# A helical minibinder against a bacterial DUF3870 protein

The target is a bacterial protein containing a DUF3870 domain. Its binding site is mainly a face of beta strands, bordered by loops and a helix. The binder has 79 residues and meets that face with its first and third helices and a loop.

Target sequence: MDKTNILLFSGYARLPSGTVSSEVYTVMALVVLVDIETDTIVEVDSTLSTRLAERFVSRLIVGQKLEPDIGKLVGKINHAYQGSANKAIITALRIIADKYQSYKLKR

Starting binder: SDAERAIQDAFFAPFDELMDILDSFPDTSRSELLSSISKVLKDFEALLREAKKKGASPEIIEQIERIIRFVRRILRILQ

Computed backbone of the complex, before any changes:
Amino acid sequence: MDKTNILLFSGYARLPSGTVSSEVYTVMALVVLVDIETDTIVEVDSTLSTRLAERFVSRLIVGQKLEPDIGKLVGKINHAYQGSANKAIITALRIIADKYQSYKLKR
Amino acid sequence: SDAERAIQDAFFAPFDELMDILDSFPDTSRSELLSSISKVLKDFEALLREAKKKGASPEIIEQIERIIRFVRRILRILQ
């Protein structure tokens, strides 16, 4: 009956460049794998600039429920990750949460 | 610079395509997703080669390299 319950959702946001040049900017893409039976994020990947930052942010997010209100998760990221990509990660997560909510409502 | 702008403009077409491909899941099968992502990866690899030959800034080169590494990781996850 149940064949697969792991779905991929993605979001992105613009990263601050760390320079004054507004003509050169980067994007931060974020993907999550979600267990749709438990609403739980089981895997995370991103375009963060270092493997350490990528792994650290992934550990903050993996295991969390992707609920309609992600304020608790946002607060966790704001507390634990003070990197320059902080706001971009949160923006991408809000996009992902909205997509997931829309997916669930269509079912 | 004109060269940097041209490379930056050329980056967003395959990037937007990548995001659309990822958004098509789960309506798109895993096998179709893998095939489509693989084709976009080749586009980014070609763009990286062109950017290096044209002497694009380190920031632009790093942006393309980060996307390539990200796409390769997604391919591994989906396989």
């Amino acid at each position: 009956m149940d064949k697969t319950n792991i779905l991929l959702f993605s979001g992105y946001a613009r990263l601050p460049s760390g320079t004054v040049s507004s003509e050169v900017y980067t994007v931060m893409a974020l993907v999550v794998l979600v267990d749709i039976e438990t609403d739980t994020i089981v895997e995370v990947d991103s375009t963060l600039s270092t493997r350490l930052a990528e792994r650290f942010v992934s550990r903050l997010i993996v295991g969390q429920k992707l609920e309609p209100d992600i304020g608790k998760l946002v607060g966790k990221i704001n507390h634990a990750y003070q990197g320059s990509a902080n706001k971009a990660i949160i923006t991408a997560l809000r996009i992902i949460a909205d997509k997931y909510q829309s997916y669930k409502l269509k079912r | 610079s004109d060269a940097e702008r041209a490379i930056q403009d050329a980056f967003f077409a395959p990037f937007d395509e990548l995001m659309d491909i990822l958004d098509s899941f789960p309506d798109t099968s895993r096998s179709e997703l893998l095939s489509s992502i693989s084709k976009v990866l080749k586009d980014f690899e070609a763009l990286l080669r062109e950017a290096k030959k044209k002497g694009a800034s380190p920031e632009i080169i790093e942006q393309i390299e980060r996307i390539i590494r990200f796409v390769r990781r997604i391919l591994r996850i989906l396989q």

All structures and binding outcomes here are computed predictions, not laboratory measurements. Each step makes substitutions in the parent sequence, the best binder so far.

## The helices and the strand face

Step 1. Binder I77, in the third helix, rests on target L33. How does I77Q affect binding strength?

Prediction: Binding strength decreases. Glutamine hydrogen-bonds to target E43, which apparently does not repay the lost hydrophobic contact.

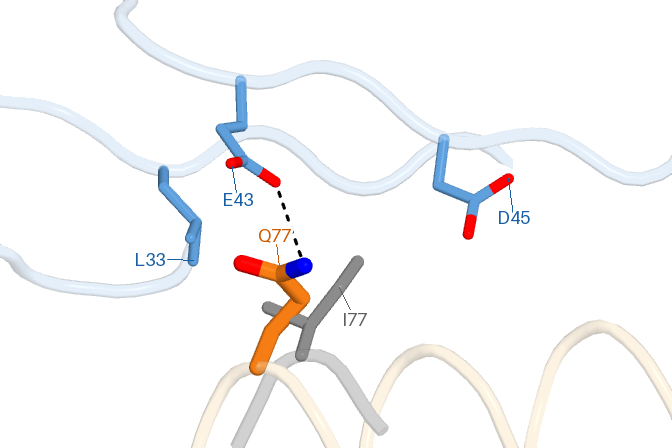
I77Q near target L33, E43 and D45, with the old side chain gray, the new one orange and target residues blue. In every panel, a dashed line is a polar contact in that particular model; some don't hold up in repeat predictions, and the text doesn't count them.

Step 2. In the first helix, Q8 hydrogen-bonds to target Y25's backbone, and F15 covers target Y12, V27 and A29. In the third, R66 bonds to target T47's backbone, and R73 pairs with target D45 and E54. What does Q8Y/F15G/R66E/R73K do to affinity?

Prediction: Affinity falls sharply, and no reliable complex emerges. Removing F15's ring is a plausible cause, though no substitution is isolated.

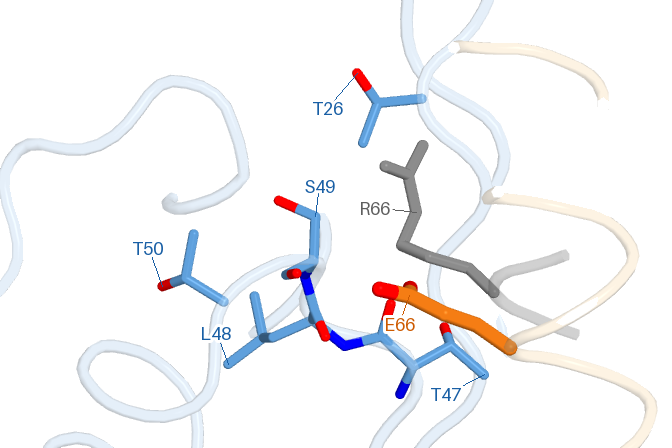
R66E beside target T26, T47, L48, S49 and T50.

Step 3. Binder D23 bonds to target S10 and K99, R66 meets target T47 and S49, and I67 grazes target V27 and T47. F70 lies across target A29, V31, D45, S46 and T47. Could D23T/R66Y/I67Q/F70H tighten the hold?

Prediction: No, the hold is far looser, with no dependable placement. Histidine's smaller, more polar ring may suit F70's site poorly, but the other changes could contribute.

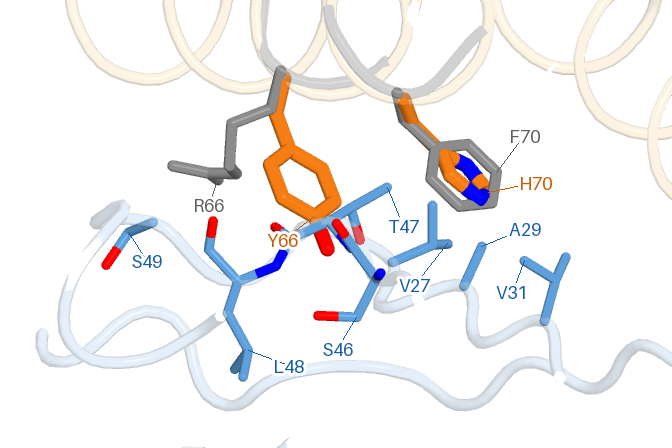
F70H and R66Y, overlaid on the parent's pose, near target V27, A29, V31 and S46 to S49.

Step 4. Binder L22 sits against target L8 and S10, loop residue P26 against target L7, and I77 against target L33. Q63 skims target Y25 to V27. Is L22V/P26V/Q63S/I77W a gain, a loss or neutral?

Prediction: A large loss, leaving the binder's position uncertain. Valine may fall short of target L8, or tryptophan may crowd target L33.

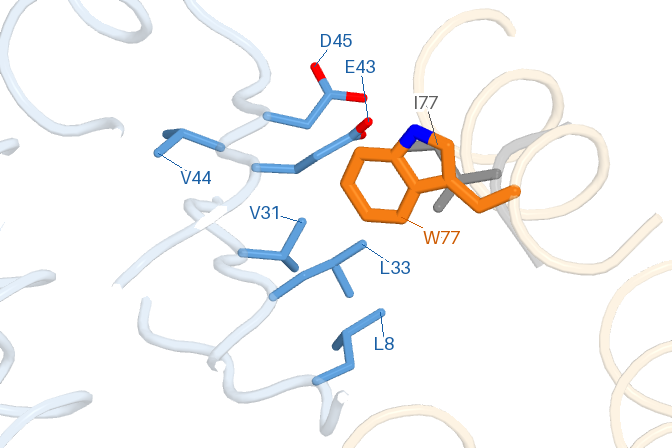
I77W among target L8, V31, L33 and E43 to D45.

Step 5. Binder F70 spans the strands from target A29 and V31 to D45, S46 and T47. What is the net effect of F70N alone?

Prediction: A large net loss in binding, with no credible pose. Small, polar asparagine presumably cannot cover the surface that the ring buries.

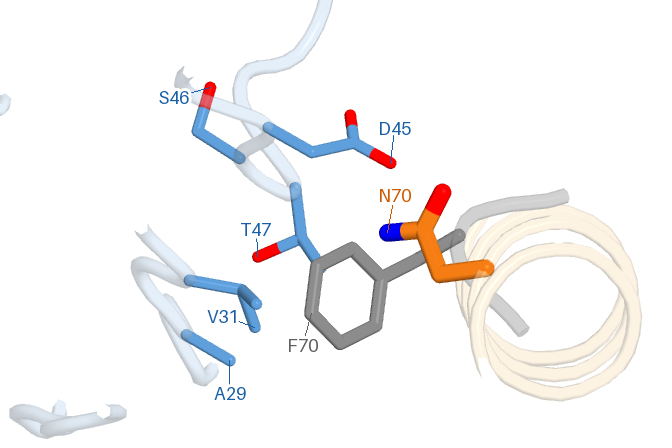
F70N with target A29, V31 and D45 to T47.

Step 6. Binder R73 forms salt bridges with target D45 and E54 and a hydrogen bond to target S46's backbone. What consequence does R73D have?

Prediction: Binding is essentially unchanged. Aspartate still touches target D45, now with like charges close by, and binder D23 loses its bond to target S10. The contacts do not explain this tolerance, though exposed salt bridges often contribute little because water competes for the charges.

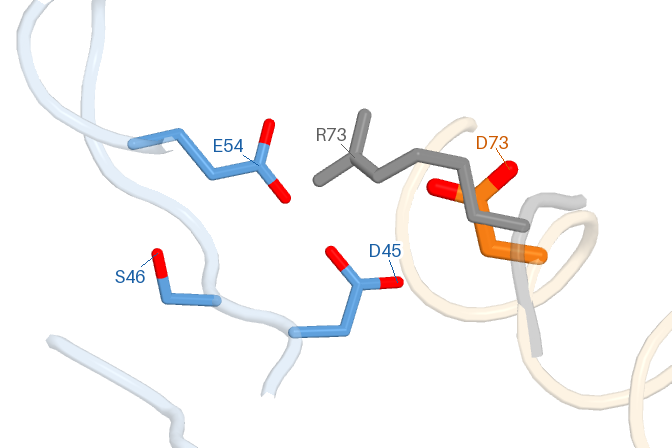
R73D near target D45, S46 and E54.

Step 7. Binder L22 contacts target L8 and S10, E59 brushes target S17, T19 and V24, and F70 covers the strands around target V31. How does L22H/E59W/F70N affect binding strength?

Prediction: Binding strength drops steeply, and the model finds no convincing pose. F70N does this by itself, so little can be inferred about its companions.

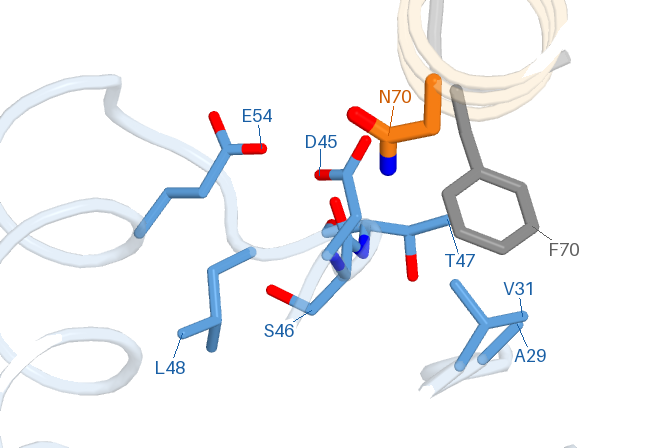
F70N, overlaid on the parent's pose, near target A29, V31, D45 to L48 and E54.

## The rim and the neighboring loops

Step 8. Binder E4 and terminal Q79 have no lasting target contacts, while I67 grazes target V27 and T47. What does E4N/I67N/Q79S do to affinity?

Prediction: Affinity increases, and this variant becomes the parent sequence. N4 makes no steady contact, N67 just reaches target T47, and S79 brushes target M1. Such light contacts do not explain the gain.

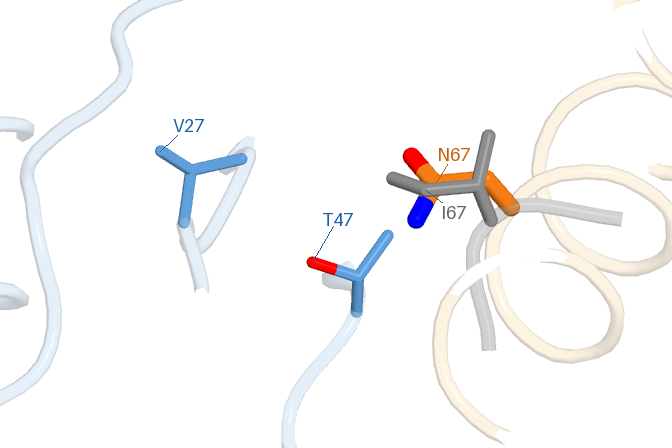
I67N beside target V27 and T47.

Step 9. Binder F15 covers target Y12, V27 and A29, and loop residue F25 covers target M1, L7 and L8. R76 grazes target M1, while I77 bonds to its backbone and rests on target L33. Could F15Y/F25Y/R76A/I77V tighten the hold?

Prediction: No, the hold is much looser. V77 keeps its contacts, but Y15 retains only target V27, and Y25 and A76 lose target M1. Binder L22 also leaves target L8. The added hydroxyls may fit these largely nonpolar patches poorly, though neither is tested alone.

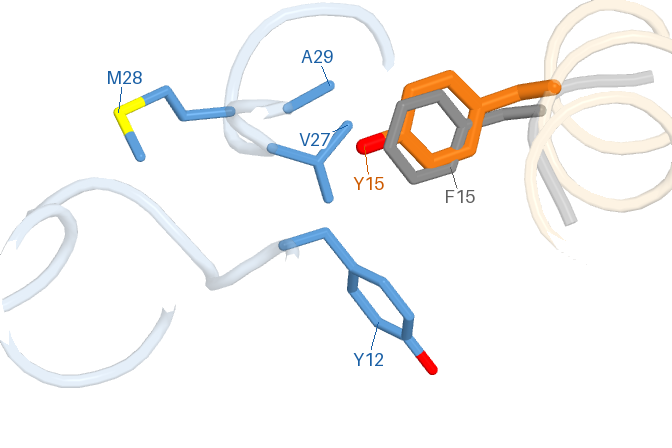
F15Y with target Y12, V27, M28 and A29.

Step 10. Binder R66 hydrogen-bonds to target T47's backbone and leans on target S49. Is R66I a gain, a loss or neutral?

Prediction: A gain, and R66I joins the parent sequence. Isoleucine nestles against target T47 and S49, although the hydrogen bond goes and binder F11 leaves target V27. A compact nonpolar side chain probably fits this loop better than flexible arginine.

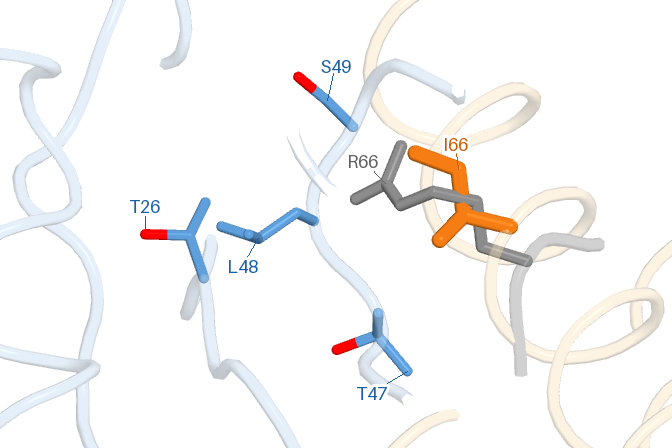
R66I beside target T26 and T47 to S49.

Step 11. Binder F12, in the first helix, touches target Y25 and V27. What is the net effect of F12Y?

Prediction: No appreciable net effect, so the parent sequence stays. The tyrosine keeps target Y25 but loses V27, suggesting room for a hydroxyl here.

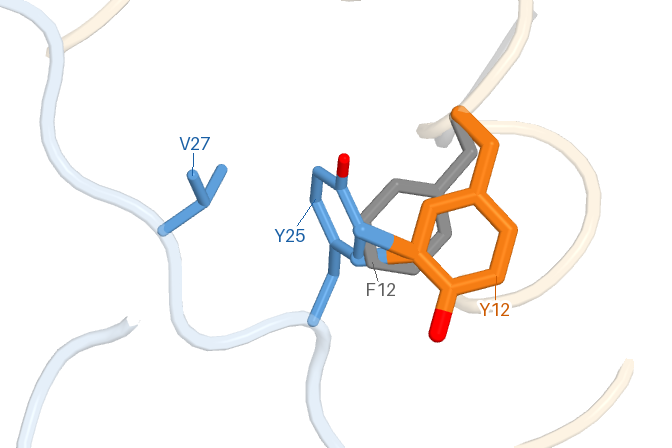
F12Y beside target Y25 and V27.

Step 12. Binder P26 rests on target L7 and I77 on target L33. E62 skims target S49, and Q63 skims target T26 and V27. What consequence does P26M/E62N/Q63M/I77N have?

Prediction: Binding becomes weaker. M26 adds target L8, M63 settles on target T26, and N62 changes little. However, N77 loses target L33, binder F25 loses target L7, and binder F70 loses target A29. A polar residue at 77 is a likely contributor, as in step 1.

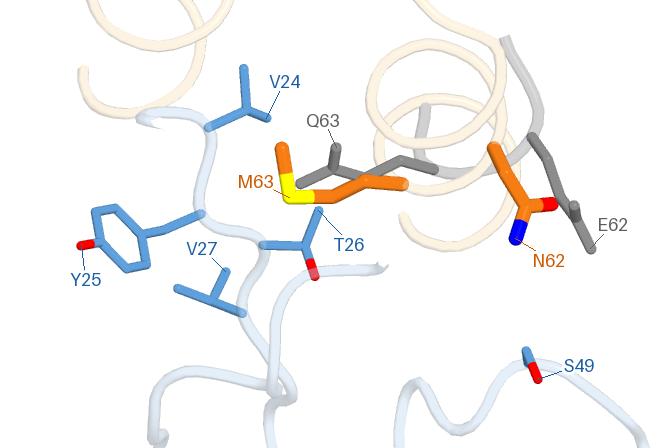
Q63M and E62N near target V24 to V27 and S49.

## The hydrophobic patches and their edges

Step 13. Binder F15 covers target Y12, V27 and A29, F25 covers target L7 and L8, and F70 lies over the strands around target V31. How does F15V/F25M/F70R affect binding strength?

Prediction: Binding strength decreases greatly, with no trustworthy complex. The rings all go at once, and burying arginine's charge at 70 is probably costly.

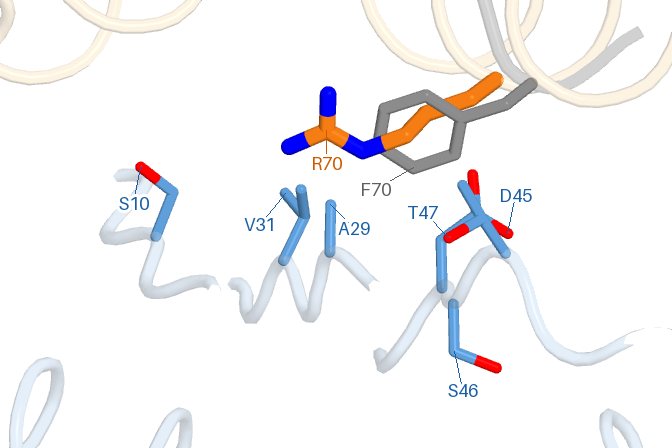
F70R among target S10, A29, V31 and D45 to T47.

Step 14. Binder M19, in the first helix, contacts target Y12 and A29. I66 meets target T47 and S49, and I77 meets target L33. What does M19Q/I66L/I77L do to affinity?

Prediction: Affinity decreases markedly. L66 keeps its contacts, but Q19 loses target A29, L77 only grazes target L33 and E43, and binder I74 leaves target V31. Polarity at 19 or altered branching at 77 may loosen the packing.

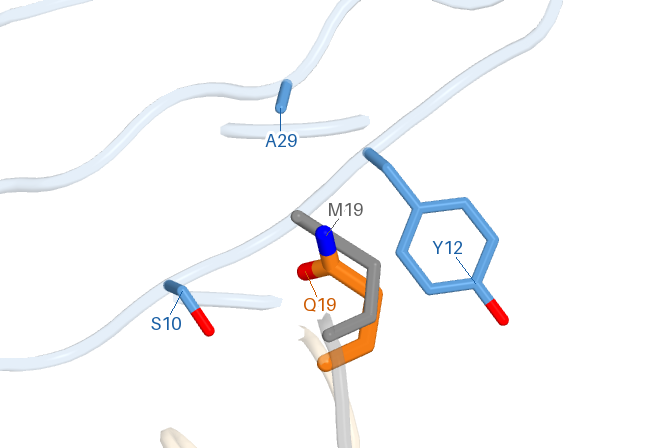
M19Q near target S10, Y12 and A29.

Step 15. Binder F15 covers target Y12, V27 and A29, and I74 rests on target V31. Q63 skims target T26 and V27, while L78 has no lasting contact. Could F15M/Q63L/I74L/L78K tighten the hold?

Prediction: No, the hold is far looser. M15 keeps only target V27, L74 merely brushes target L8 and V31, and L63 and K78 make glancing contacts. Shape seems to matter as well as hydrophobicity, though the blame cannot be divided.

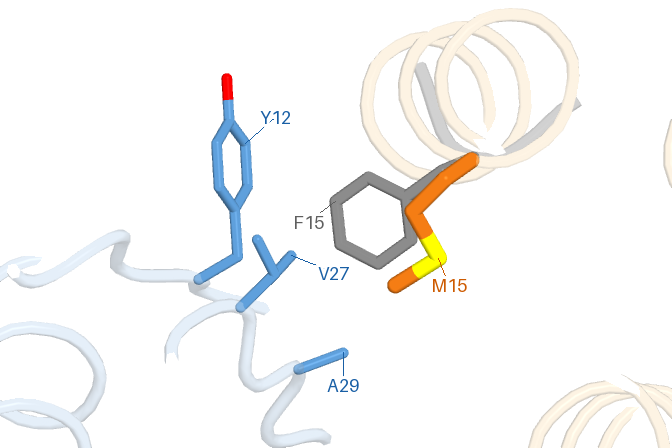
F15M with target Y12, V27 and A29.

Step 16. Binder L22, late in the first helix, lies against target L8 and S10. Is L22G a gain, a loss or neutral?

Prediction: A loss. Glycine hardly reaches target L8, and binder F25 loses that contact too. Binder M19 gains contact with target S10, apparently too little to compensate. Glycine may also destabilize the helix.

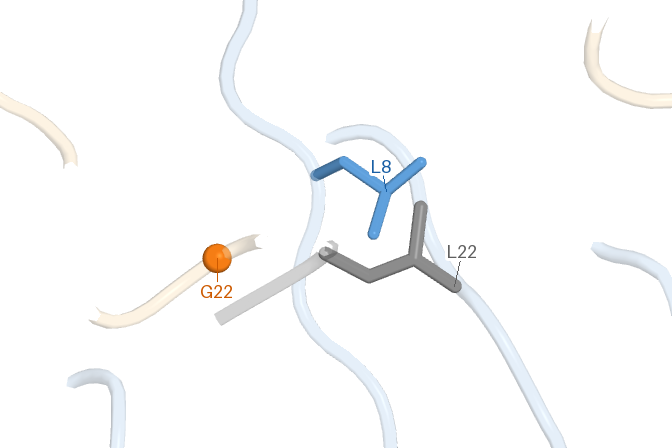
L22G beside target L8, with the old binder overlaid on the new pose.

Step 17. Binder A3, D9 and D16, in the first helix, have no steady target contacts, while I60 rests on target V24. What is the net effect of A3V/D9G/D16H/I60L?

Prediction: A net gain in binding, and this variant becomes the parent sequence. H16 lies against target Y12, L60 only grazes target V24, and V3 and G9 make no lasting contact. The new ring contact may help, but it is not isolated.

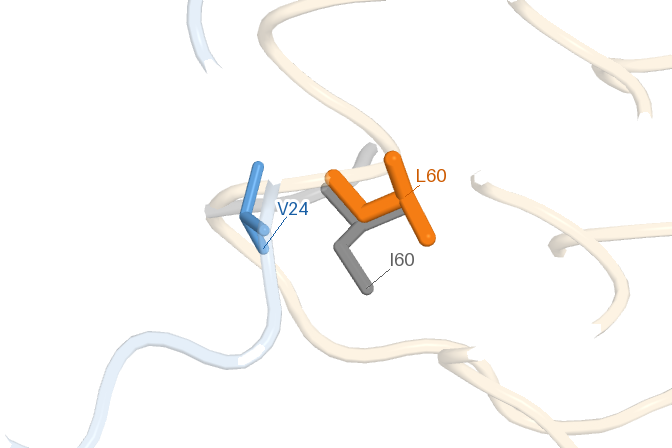
I60L beside target V24.

## The whole interface

The best design carries A3V/E4N/D9G/D16H/I60L/R66I/I67N/Q79S. Its interface is confidently modelled, and it is predicted to bind far better than the starting binder.

Final binder: SDVNRAIQGAFFAPFHELMDILDSFPDTSRSELLSSISKVLKDFEALLREAKKKGASPELIEQIEINIRFVRRILRILS

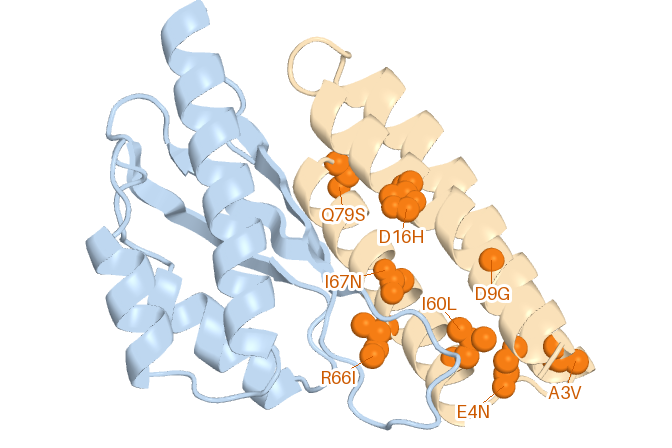
The final complex, with the target pale blue, the binder pale orange and side chains that differ from the start as orange spheres.

The predictions favor close hydrophobic coverage of the target's strands. The clearest cases are binder F70 over target A29, V31 and D45 to T47, L22 against target L8, and I77 on target L33. Combined substitutions also suggest keeping binder F15 and M19 around target Y12 and A29, F25 on target L7 and L8, and I74 on target V31.

At the rim, the predictions favor isoleucine over arginine at binder position 66, and possibly histidine at 16. Position 12 accepts either phenylalanine or tyrosine, and position 73 tolerates charge reversal. What they suggest avoiding is making the central side chains smaller or more polar, or trading their packing for a hydrogen bond.